Q: The target is a YCII-related domain-containing protein from the Eurotiomycetidae fungi, possibly just one domain of it, and the binder is a nanobody.

Target: MSQKYEWFVRLPDRPDVLETRLENRPLHVSHNKPLMENGTITFGGPLLSSQPTSMEEGLQKITGSIHLIKARTEEEVWELVRDDPYAKLEVWDLEKAEDDASENPLVPQQTR

Starting nanobody: EVQLVESGGGLVQAGGSLRLSCVASGITLKNAPMAWYRQPPGNERDWVATILDDKLYYADSVKGRFTVSRDNAKNTLYLQMNSLEPEDTATYYCWDIKNKIWGQGTLVTVSS

In silico complex, binder last:
Amino acid sequence: MSQKYEWFVRLPDRPDVLETRLENRPLHVSHNKPLMENGTITFGGPLLSSQPTSMEEGLQKITGSIHLIKARTEEEVWELVRDDPYAKLEVWDLEKAEDDASENPLVPQQTR
Amino acid sequence: EVQLVESGGGLVQAGGSLRLSCVASGITLKNAPMAWYRQPPGNERDWVATILDDKLYYADSVKGRFTVSRDNAKNTLYLQMNSLEPEDTATYYCWDIKNKIWGQGTLVTVSS
């Protein structure tokens, strides 16, 4: 039985996508909700260029997304990423996206 | 020029059904990411549903009651609305996500 690893996936945004990102955040959240519930995605959130002082400032500082994905192979990671609405709507610049696997195999997630 | 024209709205009793249509011109709806939004009287527009590739996404408030589809031969997007409730009363708009084009809207009134 193949080991799963936790992959750190950095997903930079394309330029000038903030409006598209915000308008389609419900698709992104709806798509990822079952993946988070079954433990495939253990963390997801926006990347920021610096620490904001308000919600409005934070929106202007978004530069992409970070996802932590449990998968057996890098190919499985990129299949999951390409299926995300942010990939399909070209919010993410997949040519600049990067992944990195943890060197330690994952143990099953405990509660929390 | 890209235009979206909604139709099919009207008055319906609670529990009833309506099918809304959105006819596009100036674009081909095949493979176009499209959405339905609604604006209740005196409120902001709320996202209802999206078709992206062959995947369908729905707001929690309409899941199981509303269905999006499209007919490529007629270049038409549909919203089938079943089990309508008074809180579904709104002007419904179709939205072309990539071209950022709104239709003019069609009013749905659900009486108790």

Where do they meet?

A: At a mostly helical site. Numbering each chain sequentially, the binder's W47, T50 and Y57 gather around target L27. Binder L52, D53 and K55 face target D83, P85 and K88, while binder P33, I97 and K98 touch target L89. All structures and effects here are computed, so they are plausible predictions that no measurement has confirmed.

Q: What does the swap T50M do?

A: T50, in CDR2, rests against target L27. The mutant is predicted to bind far more weakly than the start. It has no reliable pose, perhaps because methionine is too long for the space.

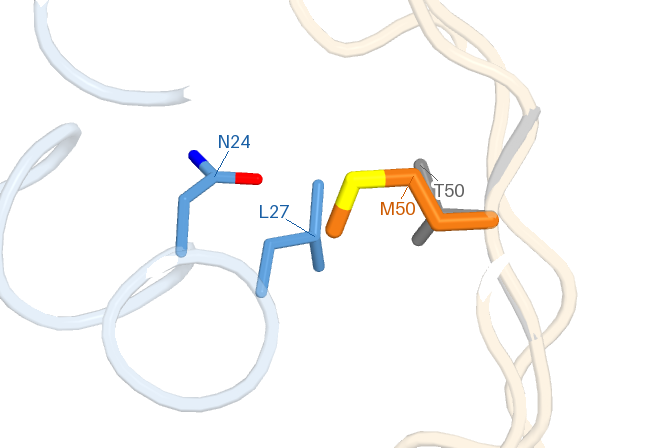
T50M is laid onto the earlier pose near target N24 and L27, with the old side chain gray, the new one orange and target residues blue. The close-ups each come from a single predicted structure, whose polar contacts are dashed; the discussion ignores those that don't recur across predictions.

Q: And L29D, in CDR1?

A: L29 makes no lasting contact with the target. Predicted affinity rises, and this mutant becomes the incumbent, the design that further swaps build on. Aspartate makes no lasting contact either, so the contacts don't explain the gain.

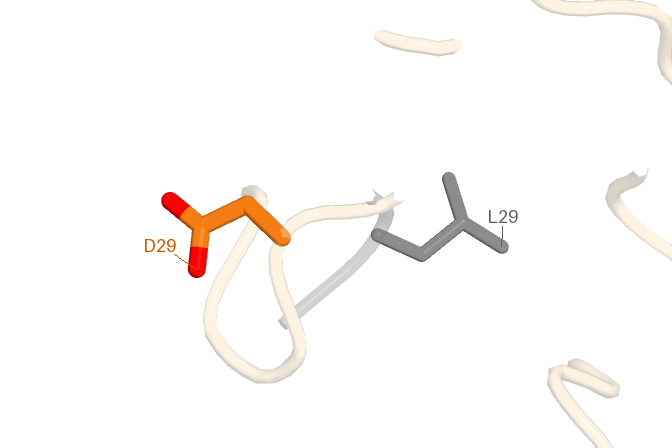
L29D is shown with no target residue near enough to draw.

Q: What about K98V, in CDR3?

A: K98 lies against target L89. The swap is predicted to be neutral, so lysine stays. Valine has no consistent partner, which suggests that this contact with L89 contributes little.

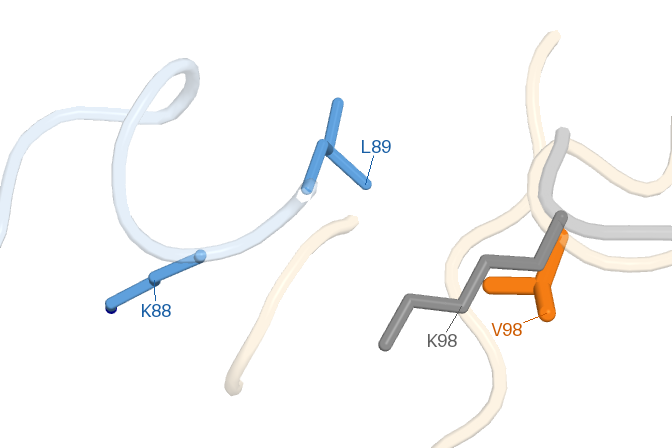
K98V is shown with target K88 and L89.

Q: How does Y57I fare?

A: Y57, in CDR2, touches target L27, S30 and H31, and hydrogen-bonds to H31. Predicted affinity falls steeply. The mutant cannot be placed with confidence; isoleucine lacks both the broad ring and the hydroxyl, and either loss could matter.

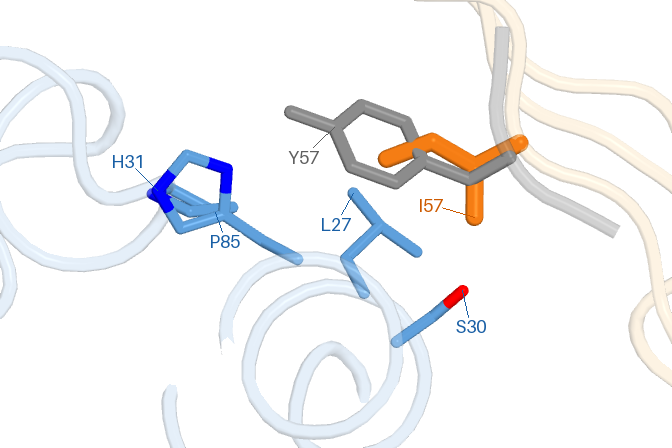
Y57I is shown with target L27, S30, H31 and P85.

Q: What happens with T50I?

A: This replaces the threonine beside target L27, and is predicted to be strongly deleterious. No dependable pose emerges. Isoleucine keeps threonine's branching but, like methionine, is larger and has no hydroxyl, so crowding or lost polarity may be responsible.

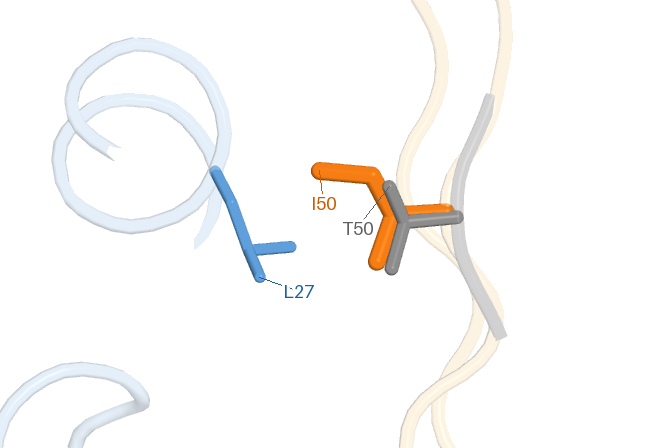
T50I is laid onto the earlier pose beside target L27.

Q: And Y57M?

A: The tyrosine being replaced spans target L27, S30 and H31. The mutant is predicted to bind much more weakly than the incumbent. Its placement is uncertain, but a flexible hydrophobic chain seems a poor substitute for a hydrogen-bonding ring.

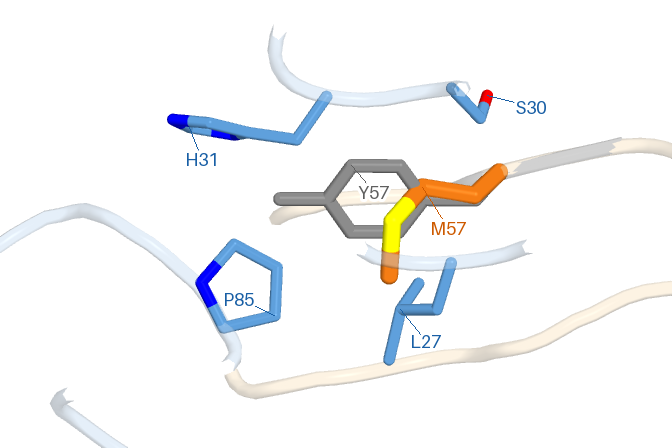
Y57M is overlaid on the earlier pose with target L27, S30, H31 and P85.

Q: What about a charge there, Y57K?

A: Lysine replaces the ring and its hydrogen bond to target H31. Predicted affinity falls sharply, and there is no trustworthy pose. Lysine can donate hydrogen bonds, but probably cannot cover target L27 as a flat ring does.

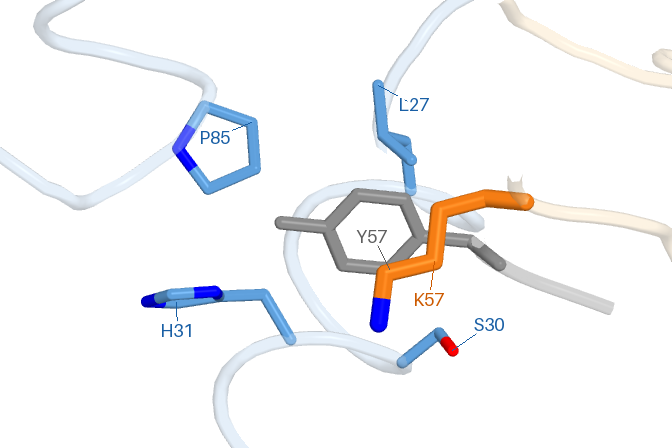
Y57K is shown with target L27, S30, H31 and P85.

Q: What does D53N do?

A: D53, in CDR2, lies against target K88 and forms a salt bridge with it. The swap is predicted to be deleterious and is dropped. Asparagine still touches K88, but the bridge is gone, as is a hydrogen bond from binder Y37 to the backbone of target E23. Since the shape hardly changes, the negative charge probably matters.

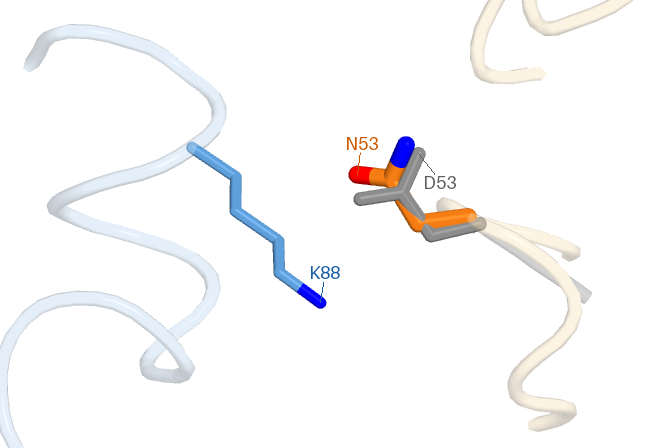
D53N is shown with target K88.

Q: And Y57T?

A: Threonine keeps a hydroxyl where tyrosine contacts target L27, S30 and H31. The mutant is predicted to bind far more weakly. No pose is convincing, and the short side chain presumably cannot reach across that surface.

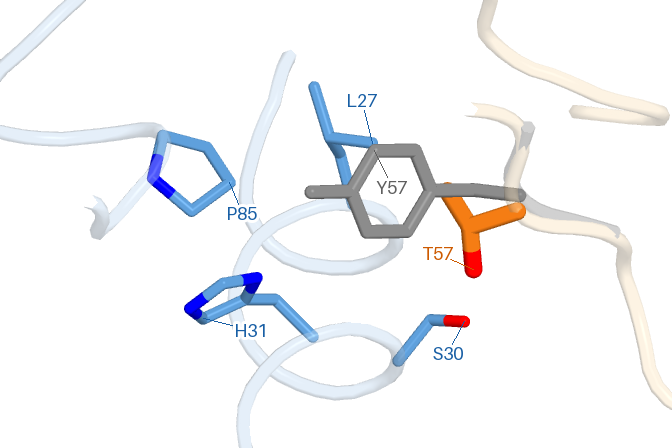
Y57T is laid onto the earlier pose with target L27, S30, H31 and P85.

Q: How about T50S?

A: This trims a methyl group from the threonine touching target L27. Predicted affinity is about level, and the incumbent stands. Serine still meets L27; binder L52 gains target L27 and L89, while binder Y57 trades target S30 for P85. Taken with methionine and isoleucine, this suggests that the position suits a small, perhaps hydroxyl-bearing residue.

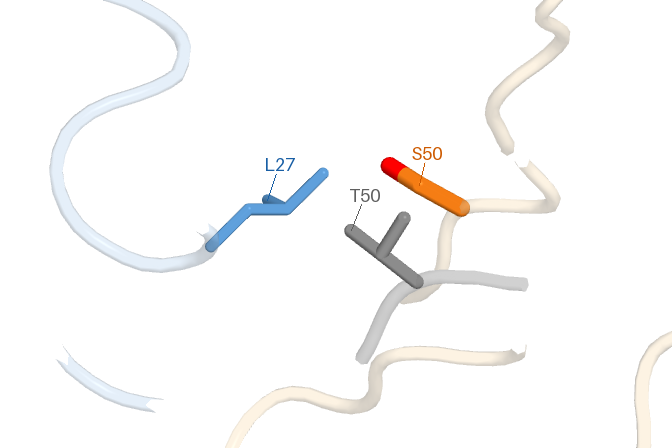
T50S is shown with target L27.

Q: What does Y57R give?

A: Arginine replaces the tyrosine lying across target L27, S30 and H31. The swap is predicted to be highly deleterious, leaving no reliable pose. Even a flat, hydrogen-bonding group apparently cannot stand in for the ring when it is charged and on a flexible chain.

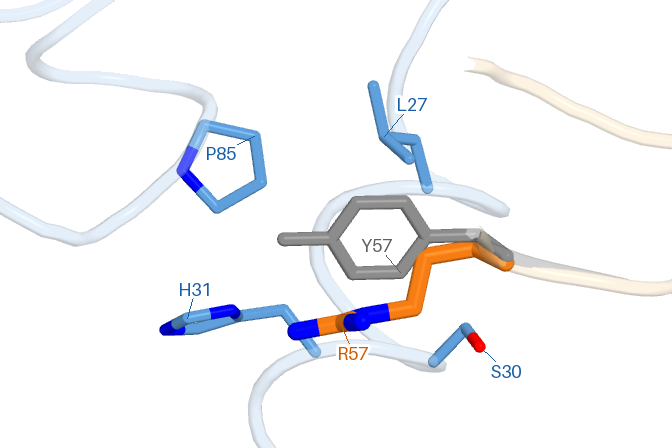
Y57R is overlaid on the earlier pose with target L27, S30, H31 and P85.

Q: And K100R, in CDR3?

A: K100 hydrogen-bonds to target T20. The mutant is predicted to bind more tightly, so K100R joins L29D in the incumbent. Arginine instead lies against target E19 and forms salt bridges with both E19 and E23, while binder Y57 loses touch with target S30. The charge is unchanged, so the gain probably comes from arginine's longer, broader end spanning two carboxylates a helical turn apart.

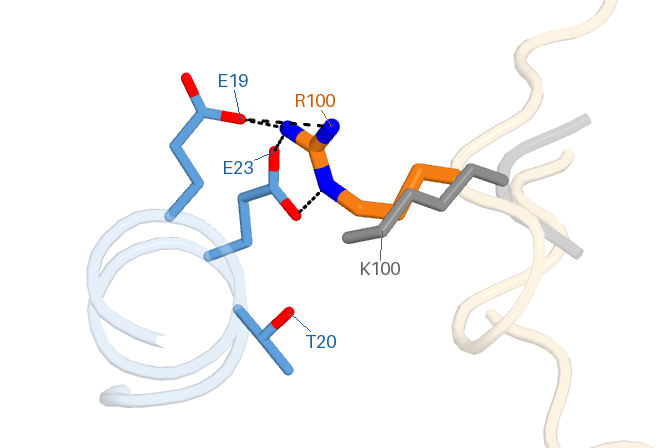
K100R is shown with target E19, T20 and E23.

Q: What does Y57I do in this incumbent?

A: Here Y57 touches target L27 and H31, keeping its hydrogen bond to H31. Predicted affinity again falls a long way, with no credible pose. The new salt bridges apparently cannot make up for losing tyrosine.

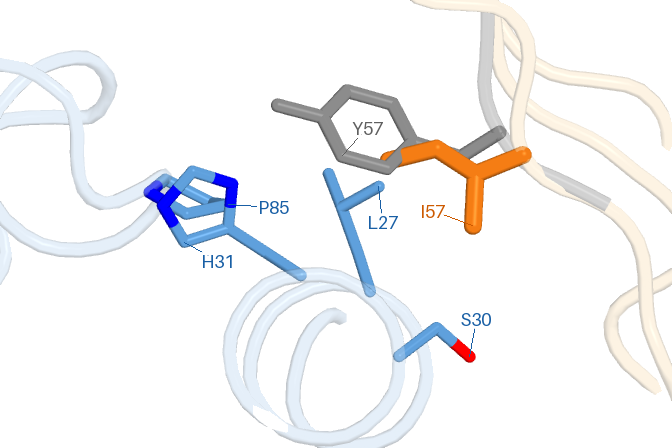
Y57I is shown among target L27, S30, H31 and P85.

Q: What about L52G?

A: L52, in CDR2, nestles against target P85 and K88. The mutant is predicted to bind much more weakly, and its position on the target is unresolved. Glycine removes the hydrophobic side chain and may also loosen the loop.

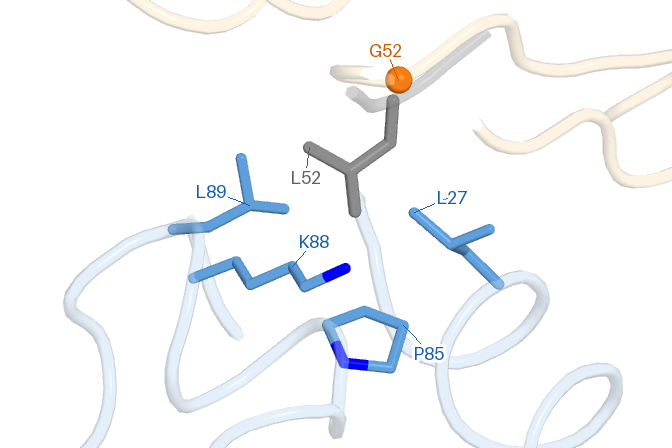
L52G is laid onto the earlier pose with target L27, P85, K88 and L89.

Q: And I97K?

A: I97, in CDR3, contacts target L89. Predicted affinity falls, so isoleucine stays. Lysine forms a salt bridge with target E23 and a hydrogen bond to N24, and binder K55 picks up target H31. However, the L89 contact goes, along with binder Y37's hydrogen bond to the target E23 backbone, binder W47's contact with target S30, and binder D60's salt bridge to target K33. The new polar contacts seem not to repay those losses.

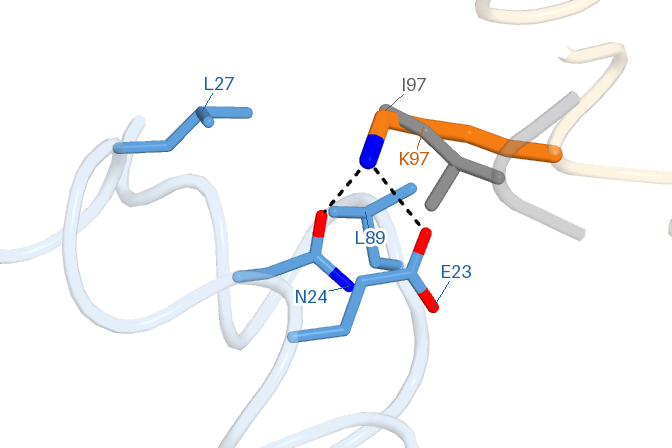
I97K is shown with target E23, N24, L27 and L89.

Q: How does Y58S fare?

A: Y58, in CDR2, only grazes target S30. The swap is predicted to be neutral and is not kept. Serine is just as marginal, so this position probably adds little to the interface.

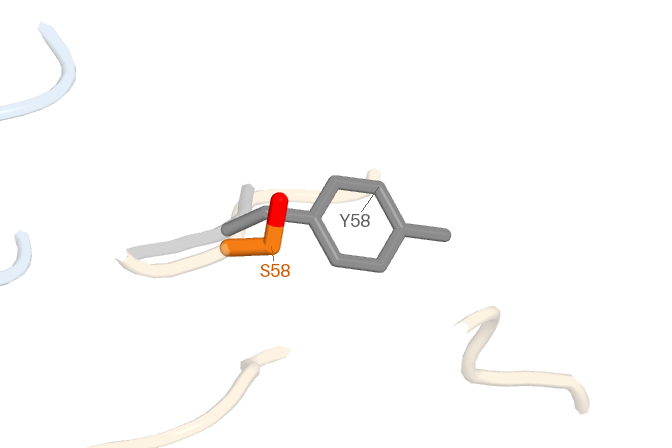
Y58S is shown with no target residue within drawing range.

Q: What happens with K55Y?

A: K55, in CDR2, forms a salt bridge with target D83 but sits near the positive target K88. The swap is predicted to be beneficial and enters the incumbent. Tyrosine rests against target H31 and D83 and hydrogen-bonds to D83, so added packing and relief from repulsion may both help.

Contacts shift elsewhere too. Binder L52 gains target L89, and binder K98 gains a hydrogen bond to the target K88 backbone and a salt bridge with target E90. Binder Y37, W47 and D60 lose their respective links to target E23, S30 and K33. I97K loses those same links, so they alone are unlikely to explain its result.

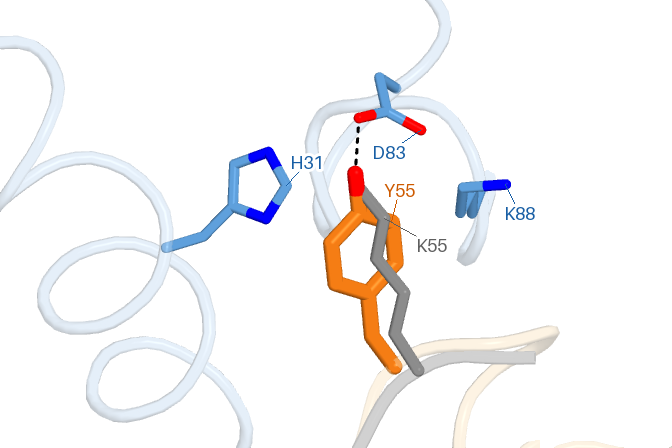
K55Y is shown with target H31, D83 and K88.

Q: Which design is best overall?

A: The one carrying L29D, K55Y and K100R. It is predicted to bind far more tightly than the start, with moderate confidence in the modelled interface.

Final nanobody: EVQLVESGGGLVQAGGSLRLSCVASGITDKNAPMAWYRQPPGNERDWVATILDDYLYYADSVKGRFTVSRDNAKNTLYLQMNSLEPEDTATYYCWDIKNRIWGQGTLVTVSS

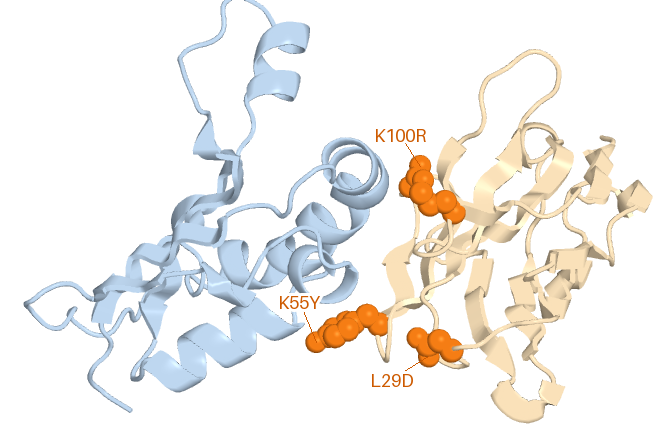
The final complex shows the target in pale blue and the binder in pale orange, with the side chains from L29D, K55Y and K100R as orange spheres.

Q: What does this target want from a binder?

A: The predictions favor a CDR2 core with tyrosine at 57 against target L27 and H31, leucine at 52 against target P85, K88 and L89, and a small threonine or serine at 50. Around it, they favor aspartate at 53 for target K88, tyrosine at 55 for target H31 and D83, and arginine at 100 for target E19 and E23. Aspartate at binder 29 is also preferred, for unclear reasons.

They disfavor bulk at binder 50, glycine at 52, losing the charge at 53, lysine at 97 and every replacement tried at 57, though none of those is aromatic. Binder 58 tolerates serine, and 98 tolerates valine, but that result comes before K98 acquires its polar contacts.